The target was a LOB domain-containing protein from fabids, or possibly one domain of it.

Target sequence: MSSGRCAACKYLRRKCPSDCIFSPYFPSNNPQRFAYVHKIYGANNVGKILKQVPVYLRTEAANSMHFEAQCRMEDKIVIS

Starting nanobody (VHH) binder, numbered sequentially along the chain: QVQLQESGGGLVQAGGSLRLSCTASGRTDSILAMGWFRQAPGKEREFVATVLWIIDRTDYADSVKGRFTISRDNAKNTVYLQMNSLKPEDTAVYYCAAGAIIVRRPSGGIAYWGQGTQVTVSS

Here is the predicted structure of the unmutated complex.
């Protein structure tokens, strides 16, 4: 369990550091969550947003980014 | 905790311009994005524009792209919506929203809302 990379580091094909900014918010058991957020925002931007947000709000910020990414994908389907 | 004050609404003829302002006050340290939604009578509130300034990202609804421009004044916690080439279908109450992330659908998430400012575009 602790030897596994988070979903973000798995997606980016890199080692997951002990202080990974993504790890608490993008667990390996939900790879699609990071894939959506990466598609809409990009990994660097997600990292910037999480680092700027106070720690007690970071889960909410990650959830909001995921929800926005899902909405943008769903809106494209509806329009078409 | 966070108060949003919109201003700049009014009556304008089709083809005209208006500039809306929204100023955030209170505990604004967690506000990374601000944006505008609008609601016409009998319709659902719809997304208009947003700015997420930490990553210099702006997004617009397709119906306003090219006519509306959102911008931000860092020093004043203020965003502006410049509305050009206004059409009668732009008539609505315009609401400011603020939060860490603005979601295009008004889902009852973490965003703060203003009280709204009326924009009326006559033909």
């Amino acid at each position: 369990m602790s030897s596994g990379r988070c979903a973000a580091c798995k997606y980016l094909r890199r080692k997951c550091p002990s202080d990974c900014i993504f790890s608490p918010y993008f667990p390996s058991n939900n790879p699609q969550r990071f894939a959506y957020v990466h598609k809409i925002y990009g990994a660097n931007n997600v990292g910037k947003i999480l680092k700027q947000v106070p720690v007690y709000l970071r889960t909410e910020a990650a959830n909001s980014m995921h929800f926005e990414a899902q909405c943008r994908m769903e809106d494209k389907i509806v329009i078409s | 905790q966070v108060q949003l004050q919109e201003s700049g609404g009014g009556l304008v003829q089709a083809g005209g311009s208006l500039r809306l302002s929204c100023t955030a006050s209170g505990r604004t340290d967690s506000i990374l994005a601000m944006g505008w939604f609008r609601q016409a009578p009998g319709k659902e509130r719809e997304f208009v524009a947003t700015v997420l300034w930490i990553i210099d990202r702006t997004d617009y609804a397709d119906s306003v792209k090219g006519r509306f421009t959102i911008s931000r004044d860092n020093a004043k916690n203020t965003v502006y919506l410049q509305m050009n080439s206004l059409k009668p279908e732009d008539t609505a109450v315009y609401y400011c929203a603020a939060g860490a992330i603005i979601v295009r659908r008004p889902s009852g998430g973490i965003a703060y809302w203003g009280q709204g400012t009326q924009v009326t575009v006559s033909s």

The structures and the effects of every sequence change described here were computed predictions, not measurements.

## Trial 1: L32F and I101M

What L32F in CDR1 and I101M in CDR3 did together was boost predicted binding. The binder's Leu32 had packed against target Gln52 and Val53, whereas Phe32 lay against Val53 and Pro54, a nonpolar surface suited to an aromatic ring. Met101 kept the contact Ile101 had made with target Ser64, exchanging Ile49 and Met65 for Ala61, while binder Ile54 gained target Lys48. Neither change could be credited alone, and both were carried forward into the current lead.

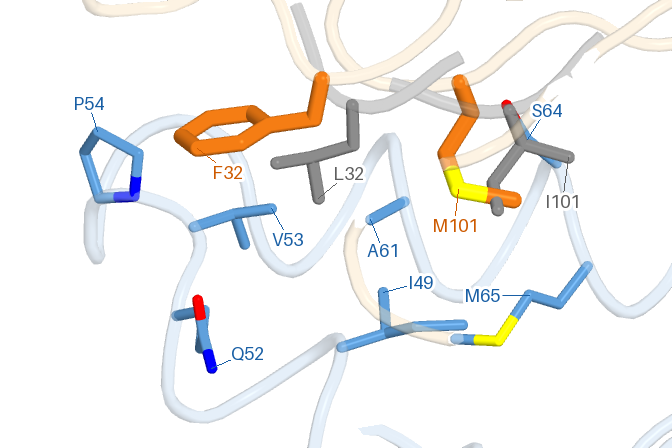
L32F and I101M near target Val53, Pro54, Ala61 and Ser64, with old side chains in gray, new ones in orange and target residues in blue. The close-ups each come from a single predicted structure, whose polar contacts are dashed; the text counts only contacts that most of the models share.

## Trial 2: S30M

One would expect the S30M variant to bind about as tightly as the current lead. Like the serine before it, this CDR1 methionine only grazed target Tyr56 and Leu57. Elsewhere, binder Met101 reached target Tyr41 and binder Arg105 formed a salt bridge with target Glu74, without evident benefit. Ser30 was retained.

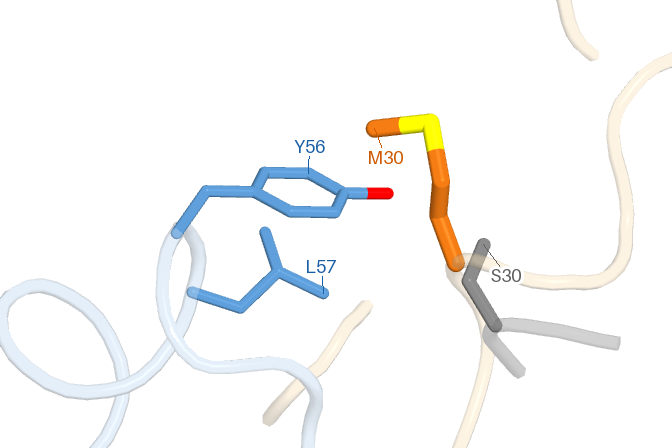
S30M beside target Tyr56 and Leu57.

## Trial 3: R57K and A100R

Predicted binding under R57K in CDR2 and A100R in CDR3 was severely impaired. The binder's Arg57 had hydrogen-bonded to the backbone of target Ile40 and packed against Ile40 and Tyr41, while Ala100 had lightly touched target Leu57. The variant could not be placed reliably on the target. Lysine may have lacked arginine's reach, or a bulky charge may have fitted poorly at position 100. Both changes were dropped.

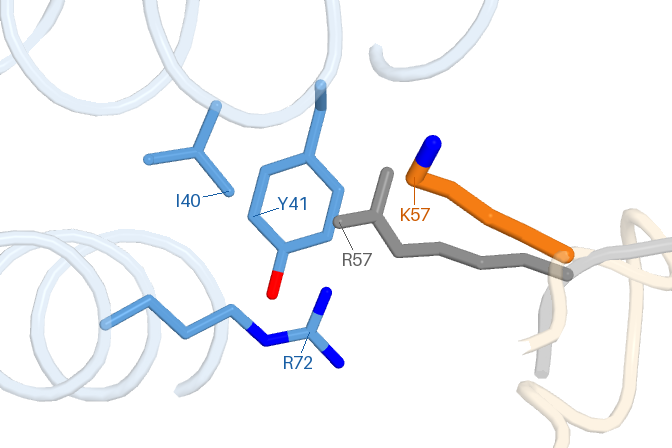
R57K with target Ile40, Tyr41 and Arg72.

## Trial 4: W53F and V103T

The combination of W53F in CDR2 and V103T in CDR3 strengthened predicted binding. Neither aromatic residue at binder position 53 touched the target consistently, and Thr103 met the same target residues as valine had: Ser64, Phe67 and Glu68. Binder Met101 regained target Met65, while binder Leu52 lost Ile49. Threonine's hydroxyl may have suited these partly polar surroundings, but the contacts did not clearly explain the gain. Both changes entered the current lead.

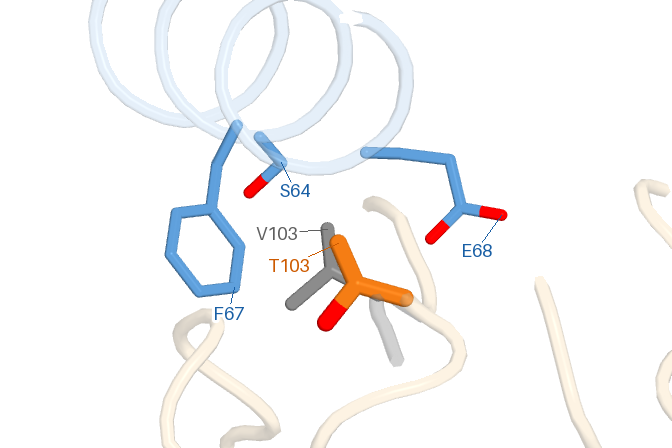
V103T against target Ser64, Phe67 and Glu68.

## Trial 5: F32M and T103V

One would expect the variant with F32M and T103V to bind much more weakly than the current lead. The binder's Phe32 had covered target Val53, Pro54 and Leu57; methionine kept only Val53 of these and shifted toward Gln52. Restoring valine at binder position 103 preserved packing on target Ser64 and Glu68 but lost Phe67. Either loss of nonpolar contact could have mattered, and the pair was discarded.

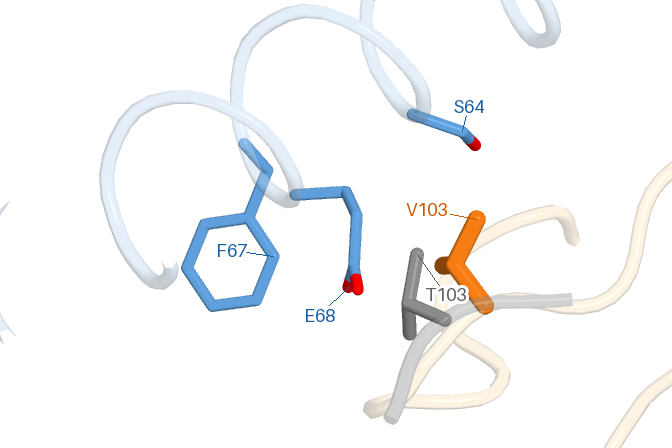
T103V near target Ser64, Phe67 and Glu68.

## Trial 6: R27I and T103P

Modelled binding under R27I and T103P was impaired. Binder position 27, in CDR1, had no persistent target contact with either side chain. Pro103 only brushed target Ser64, Phe67 and Glu68, against which threonine had packed. Proline restricts the backbone and lacks an amide hydrogen, so it may have reshaped CDR3, although an indirect effect of R27I remained possible. Neither change was kept.

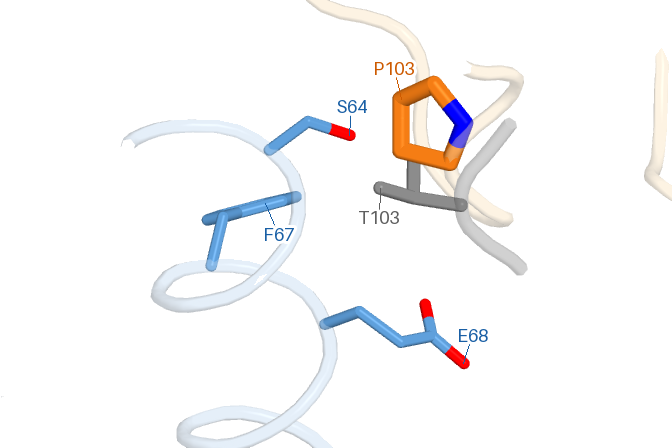
T103P facing target Ser64, Phe67 and Glu68.

## Trial 7: R104E

What R104E did was raise predicted affinity. In CDR3, Arg104 had packed on target Glu68 and formed a salt bridge with it, but had also sat near the positive target Arg72. Glu104 kept only the backbone hydrogen bond to Glu68 and placed a like charge beside it.

The neighboring binder residue, Arg105, now made its own salt bridge and backbone hydrogen bond to Glu68, though it too approached Arg72, and binder Thr103 lost target Ser64 and Phe67. The gain therefore seemed to come from a rearrangement that let Arg105 engage Glu68. R104E joined the current lead.

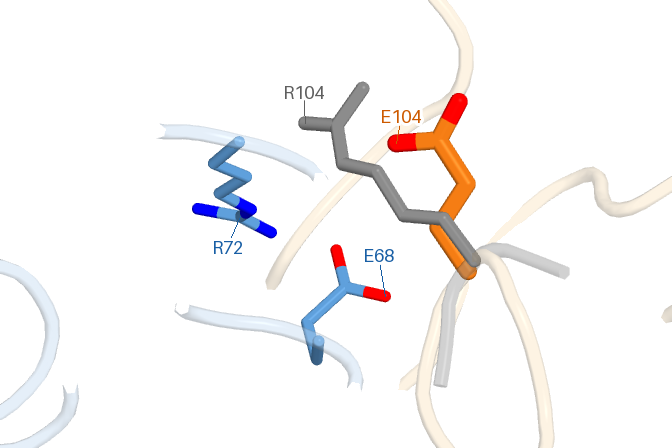
R104E with target Glu68 and Arg72.

## Trial 8: A100D

One would expect the A100D variant to bind far more weakly than the current lead. The binder's Ala100 had packed against target Leu57, but aspartate found no stable partner and the nanobody adopted a different pose. Burying a carboxylate against leucine would cost hydration without supplying an opposite charge, which plausibly disfavored the earlier fit. Alanine stayed.

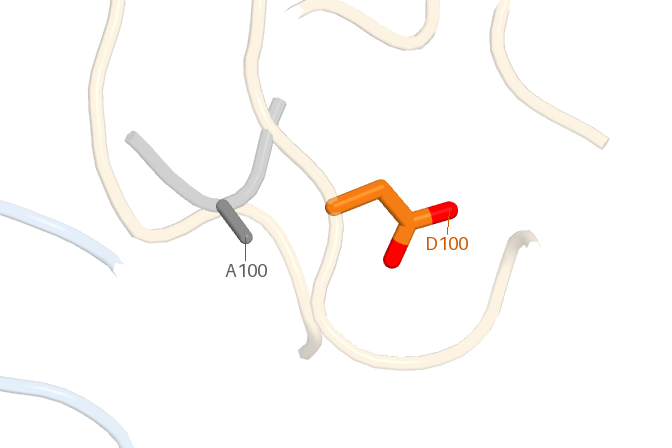
A100D, with the old binder laid onto the new pose and no target residue close enough to be drawn.

## Trial 9: T103A and G109K

Predicted binding under T103A and G109K, both in CDR3, was greatly reduced. The binder's Ala103 still packed on target Glu68. Lys109 lay against target Glu60 but, despite their opposite charges, formed no salt bridge and lost the backbone hydrogen bond that glycine had made. Binder Arg105 also lost its salt bridge to Glu68 and moved away from target Arg72. This trial could not apportion the damage, and both changes were rejected.

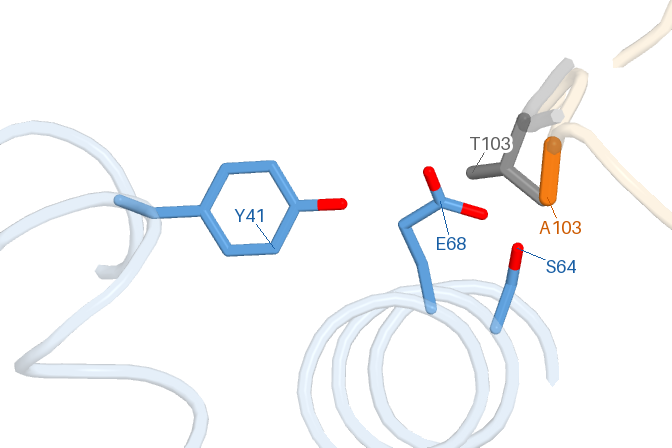
T103A near target Tyr41, Ser64 and Glu68.

## Trial 10: T103A

On its own, T103A sharply lowered predicted affinity. The binder's Ala103 packed on target Phe67 instead of Glu68, and binder Arg105 lost both its salt bridge and its backbone hydrogen bond to Glu68. A new salt bridge between binder Glu104 and target Arg72 did not compensate. Threonine apparently helped position the loop for Arg105, and its removal could have sufficed to explain the previous trial. Thr103 was retained.

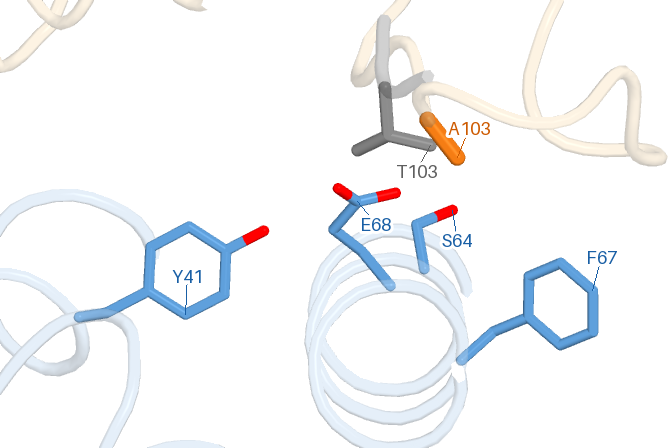
T103A with target Tyr41, Ser64, Phe67 and Glu68.

## Trial 11: R57P and G109R

One would expect the variant with R57P and G109R to bind much less tightly than the current lead. The binder's Arg57 had hydrogen-bonded to the backbone of target Ile40, and the backbone of binder Gly109 to target Glu60. With both replaced, no dependable binding arrangement emerged. Proline could not supply arginine's side-chain bond, and a large residue at 109 may have crowded the loop. The current lead was unchanged.

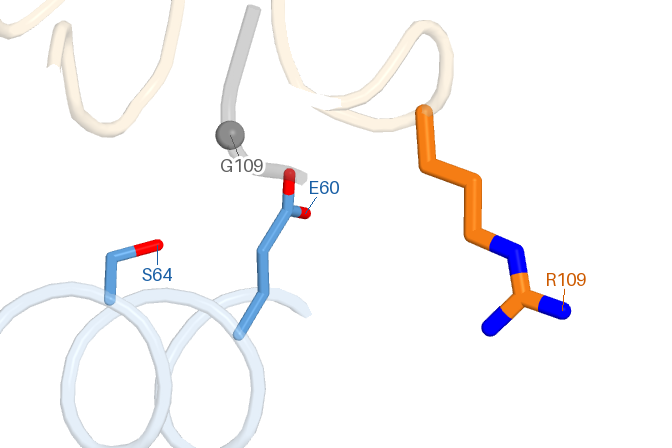
G109R near target Glu60 and Ser64, with the variant laid onto the earlier design's pose.

## Trial 12: F32Y and M101V

Computed binding under F32Y and M101V was impaired. The binder's Tyr32 kept target Val53 and Pro54 but lost Leu57. Met101 had by now spanned target Ile49, Ala61, Ser64 and Met65, whereas the shorter valine reached only Ala61 and Ser64. Both positions thus gave up hydrophobic packing, a likely cause of the decline, and neither change was adopted.

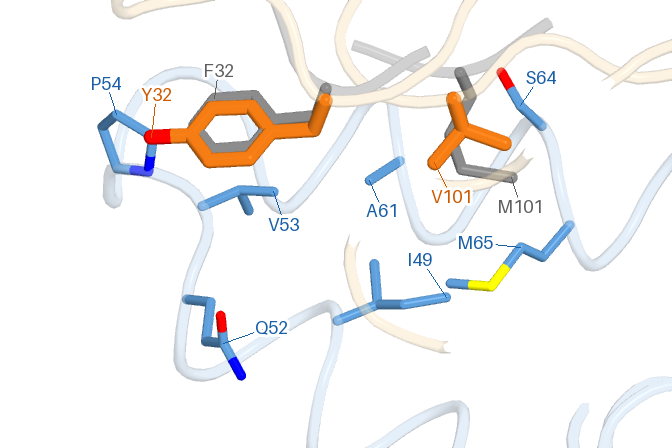
F32Y and M101V near target Ile49, Val53, Pro54, Ala61, Ser64 and Met65.

## Trial 13: F32Y

What F32Y did alone was leave predicted binding about as it was. The binder's tyrosine covered target Val53, Pro54 and Leu57 just as phenylalanine had, so the added hydroxyl appeared tolerated but unhelpful. This pointed to M101V as the main liability in the preceding pair. Phe32 remained in the current lead.

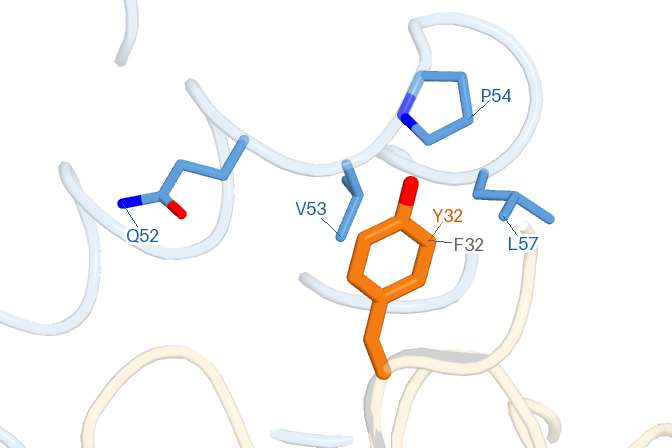
F32Y against target Val53, Pro54 and Leu57.

## Trial 14: I54W and P106V

One would expect the variant with I54W in CDR2 and P106V in CDR3 to bind far less tightly than the current lead. The binder's Ile54 had fitted against target Lys48, Ile49 and Gln52, while Pro106 had only skimmed target Phe67. The variant's placement was too uncertain to assign contacts. Tryptophan may have been too large for that helical surface, or losing proline may have loosened CDR3. Both changes were set aside.

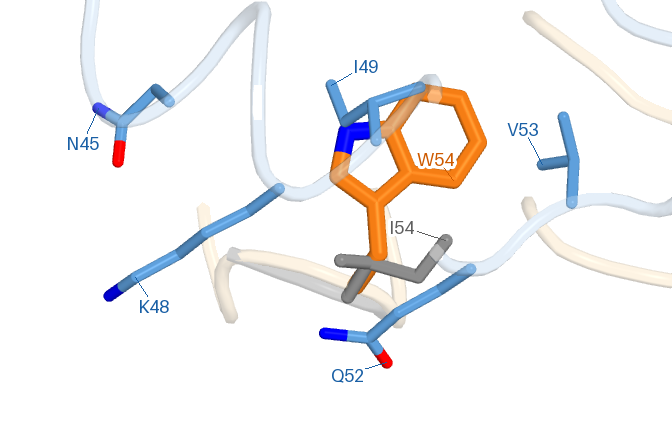
I54W near target Lys48, Ile49 and Gln52, with the variant laid onto the earlier design's pose.

## Trial 15: F32W and M101R

Predicted binding under F32W and M101R was badly impaired. The binder's Phe32 and Met101 had covered largely nonpolar target surface, from Ile49 and Val53 to Leu57 and Met65, and the variant yielded no trustworthy complex. A larger ring could have crowded position 32, and arginine could have buried an unpaired charge at 101. These possibilities were not separated, and neither change was kept.

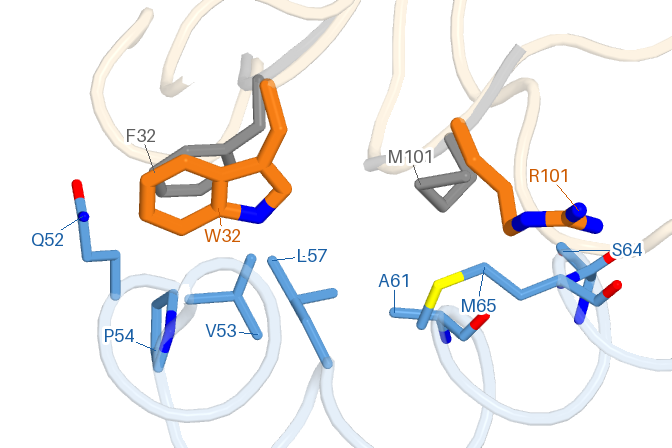
F32W and M101R near target Val53, Pro54, Leu57, Ala61 and Met65, with the variant laid onto the earlier design's pose.

## Trial 16: R57Y

The R57Y change weakened predicted binding. The binder's Arg57 had hydrogen-bonded to the backbone of target Ile40 and packed on Tyr41, despite lying near the like charge of target Arg72. Tyrosine hydrogen-bonded to Arg72 instead and gave up both earlier contacts, while binder Asp59 came close to the similarly negative target Glu68. The original contacts seemed worth more than relief from repulsion, and Arg57 stayed.

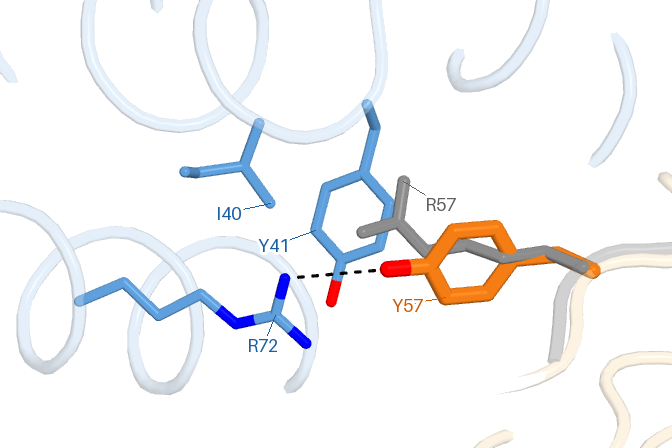
R57Y with target Ile40, Tyr41 and Arg72.

## Trial 17: G108Y

One would expect the G108Y variant to bind more weakly than the current lead. In CDR3, Gly108 had made only glancing contact with target Glu60 and Ser64. Tyrosine packed on Asn63, Ser64 and Phe67 and added a backbone hydrogen bond to Ser64, so the contacts did not explain the decline. The loop may have needed glycine's conformational freedom. Gly108 was kept.

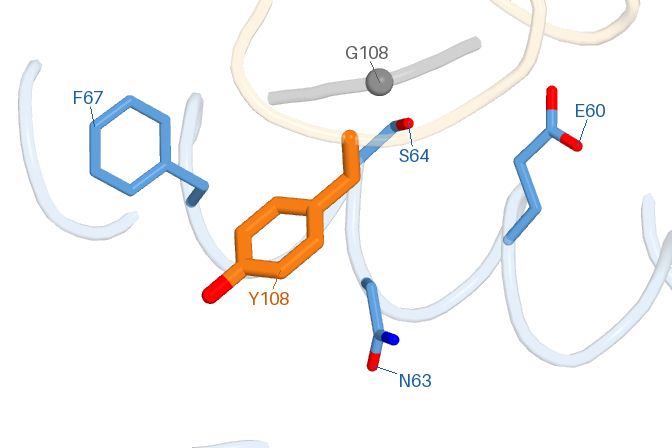
G108Y near target Glu60, Asn63, Ser64 and Phe67.

## Trial 18: R57N

Modelled binding under R57N was impaired. Asparagine removed the binder's positive charge near target Arg72, but made no lasting contact, apparently being too short to reach target Ile40 and Tyr41. As with tyrosine, easing the repulsion did not repay the loss of those partners. The current lead kept Arg57.

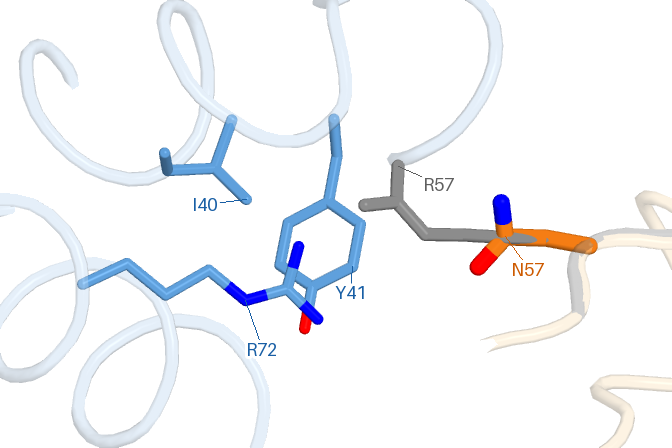
R57N near target Ile40, Tyr41 and Arg72.

## Trial 19: F32Y and G109T

What F32Y and G109T did together was greatly reduce predicted binding. The binder's Tyr32 lost target Leu57, while Thr109 lost the backbone hydrogen bond to target Glu60 and merely grazed Ser64. Binder Arg105 also lost its bonds to target Glu68 and its packing on Cys71. Since F32Y alone had been neutral, G109T was the likelier cause, perhaps by distorting CDR3. Neither change was carried forward.

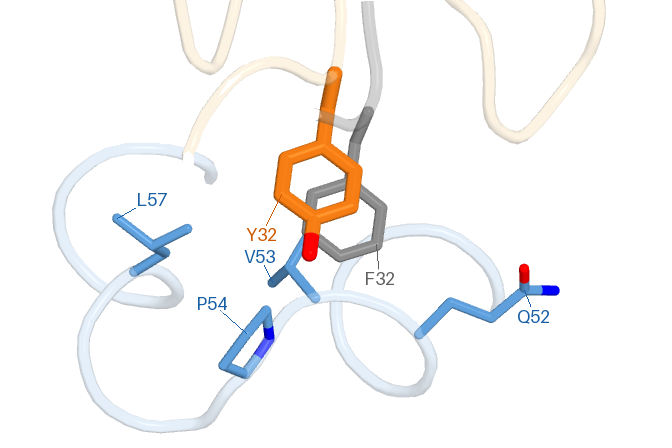
F32Y beside target Gln52, Val53, Pro54 and Leu57.

## The best design and the target's preferences

The best design emerged from trial 7 and carried L32F, W53F, I101M, V103T and R104E. It was predicted to bind far better than the starting nanobody, with a confidently modelled interface.

Its sequence was: QVQLQESGGGLVQAGGSLRLSCTASGRTDSIFAMGWFRQAPGKEREFVATVLFIIDRTDYADSVKGRFTISRDNAKNTVYLQMNSLKPEDTAVYYCAAGAMITERPSGGIAYWGQGTQVTVSS

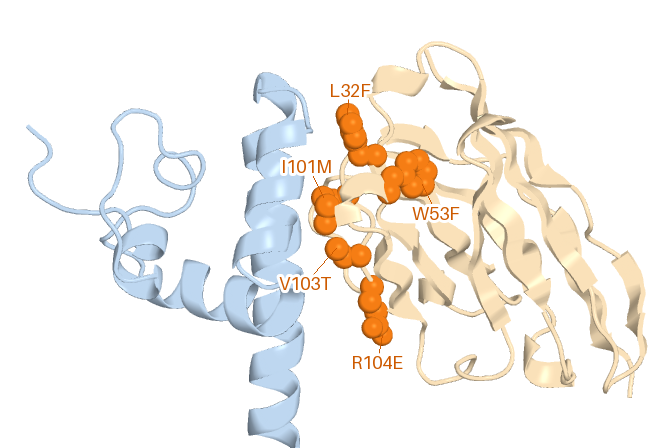
The whole final complex, with the target in pale blue, the binder in pale orange and side chains that differ from the start as orange spheres.

The predictions favored well-fitted hydrophobic side chains on the target's nonpolar surface. These were phenylalanine or tyrosine at binder position 32 for target Val53, Pro54 and Leu57, alanine at 100 for Leu57, and a long, flexible methionine at 101 for Ile49, Ala61, Ser64 and Met65. Binder Ile54 and Ile55 covered the target helix around Lys48 and Ile49, although neither was varied alone.

Among polar contacts, the predictions favored binder Arg57 reaching the backbone of target Ile40, near the salt bridge from the untested binder Asp59 to target Arg72. In CDR3, they favored Thr103 and Glu104, which appeared to position Arg105 for salt bridges with target Glu68 and Asp75 and packing on Phe67 and Cys71. Glycine was preferred at binder positions 108 and 109, the latter hydrogen-bonding through its backbone to target Glu60.

They disfavored charge at binder position 100, shorter side chains at 101 and 103, and replacement of Arg57 or either glycine. Variants with tryptophan at 32 or 54, or arginine at 101, also fared poorly, though only tested in pairs. Overall, preserving the shape of CDR3 and its hold on target Glu68 appeared to matter more than adding contacts or removing every pairing of like charges.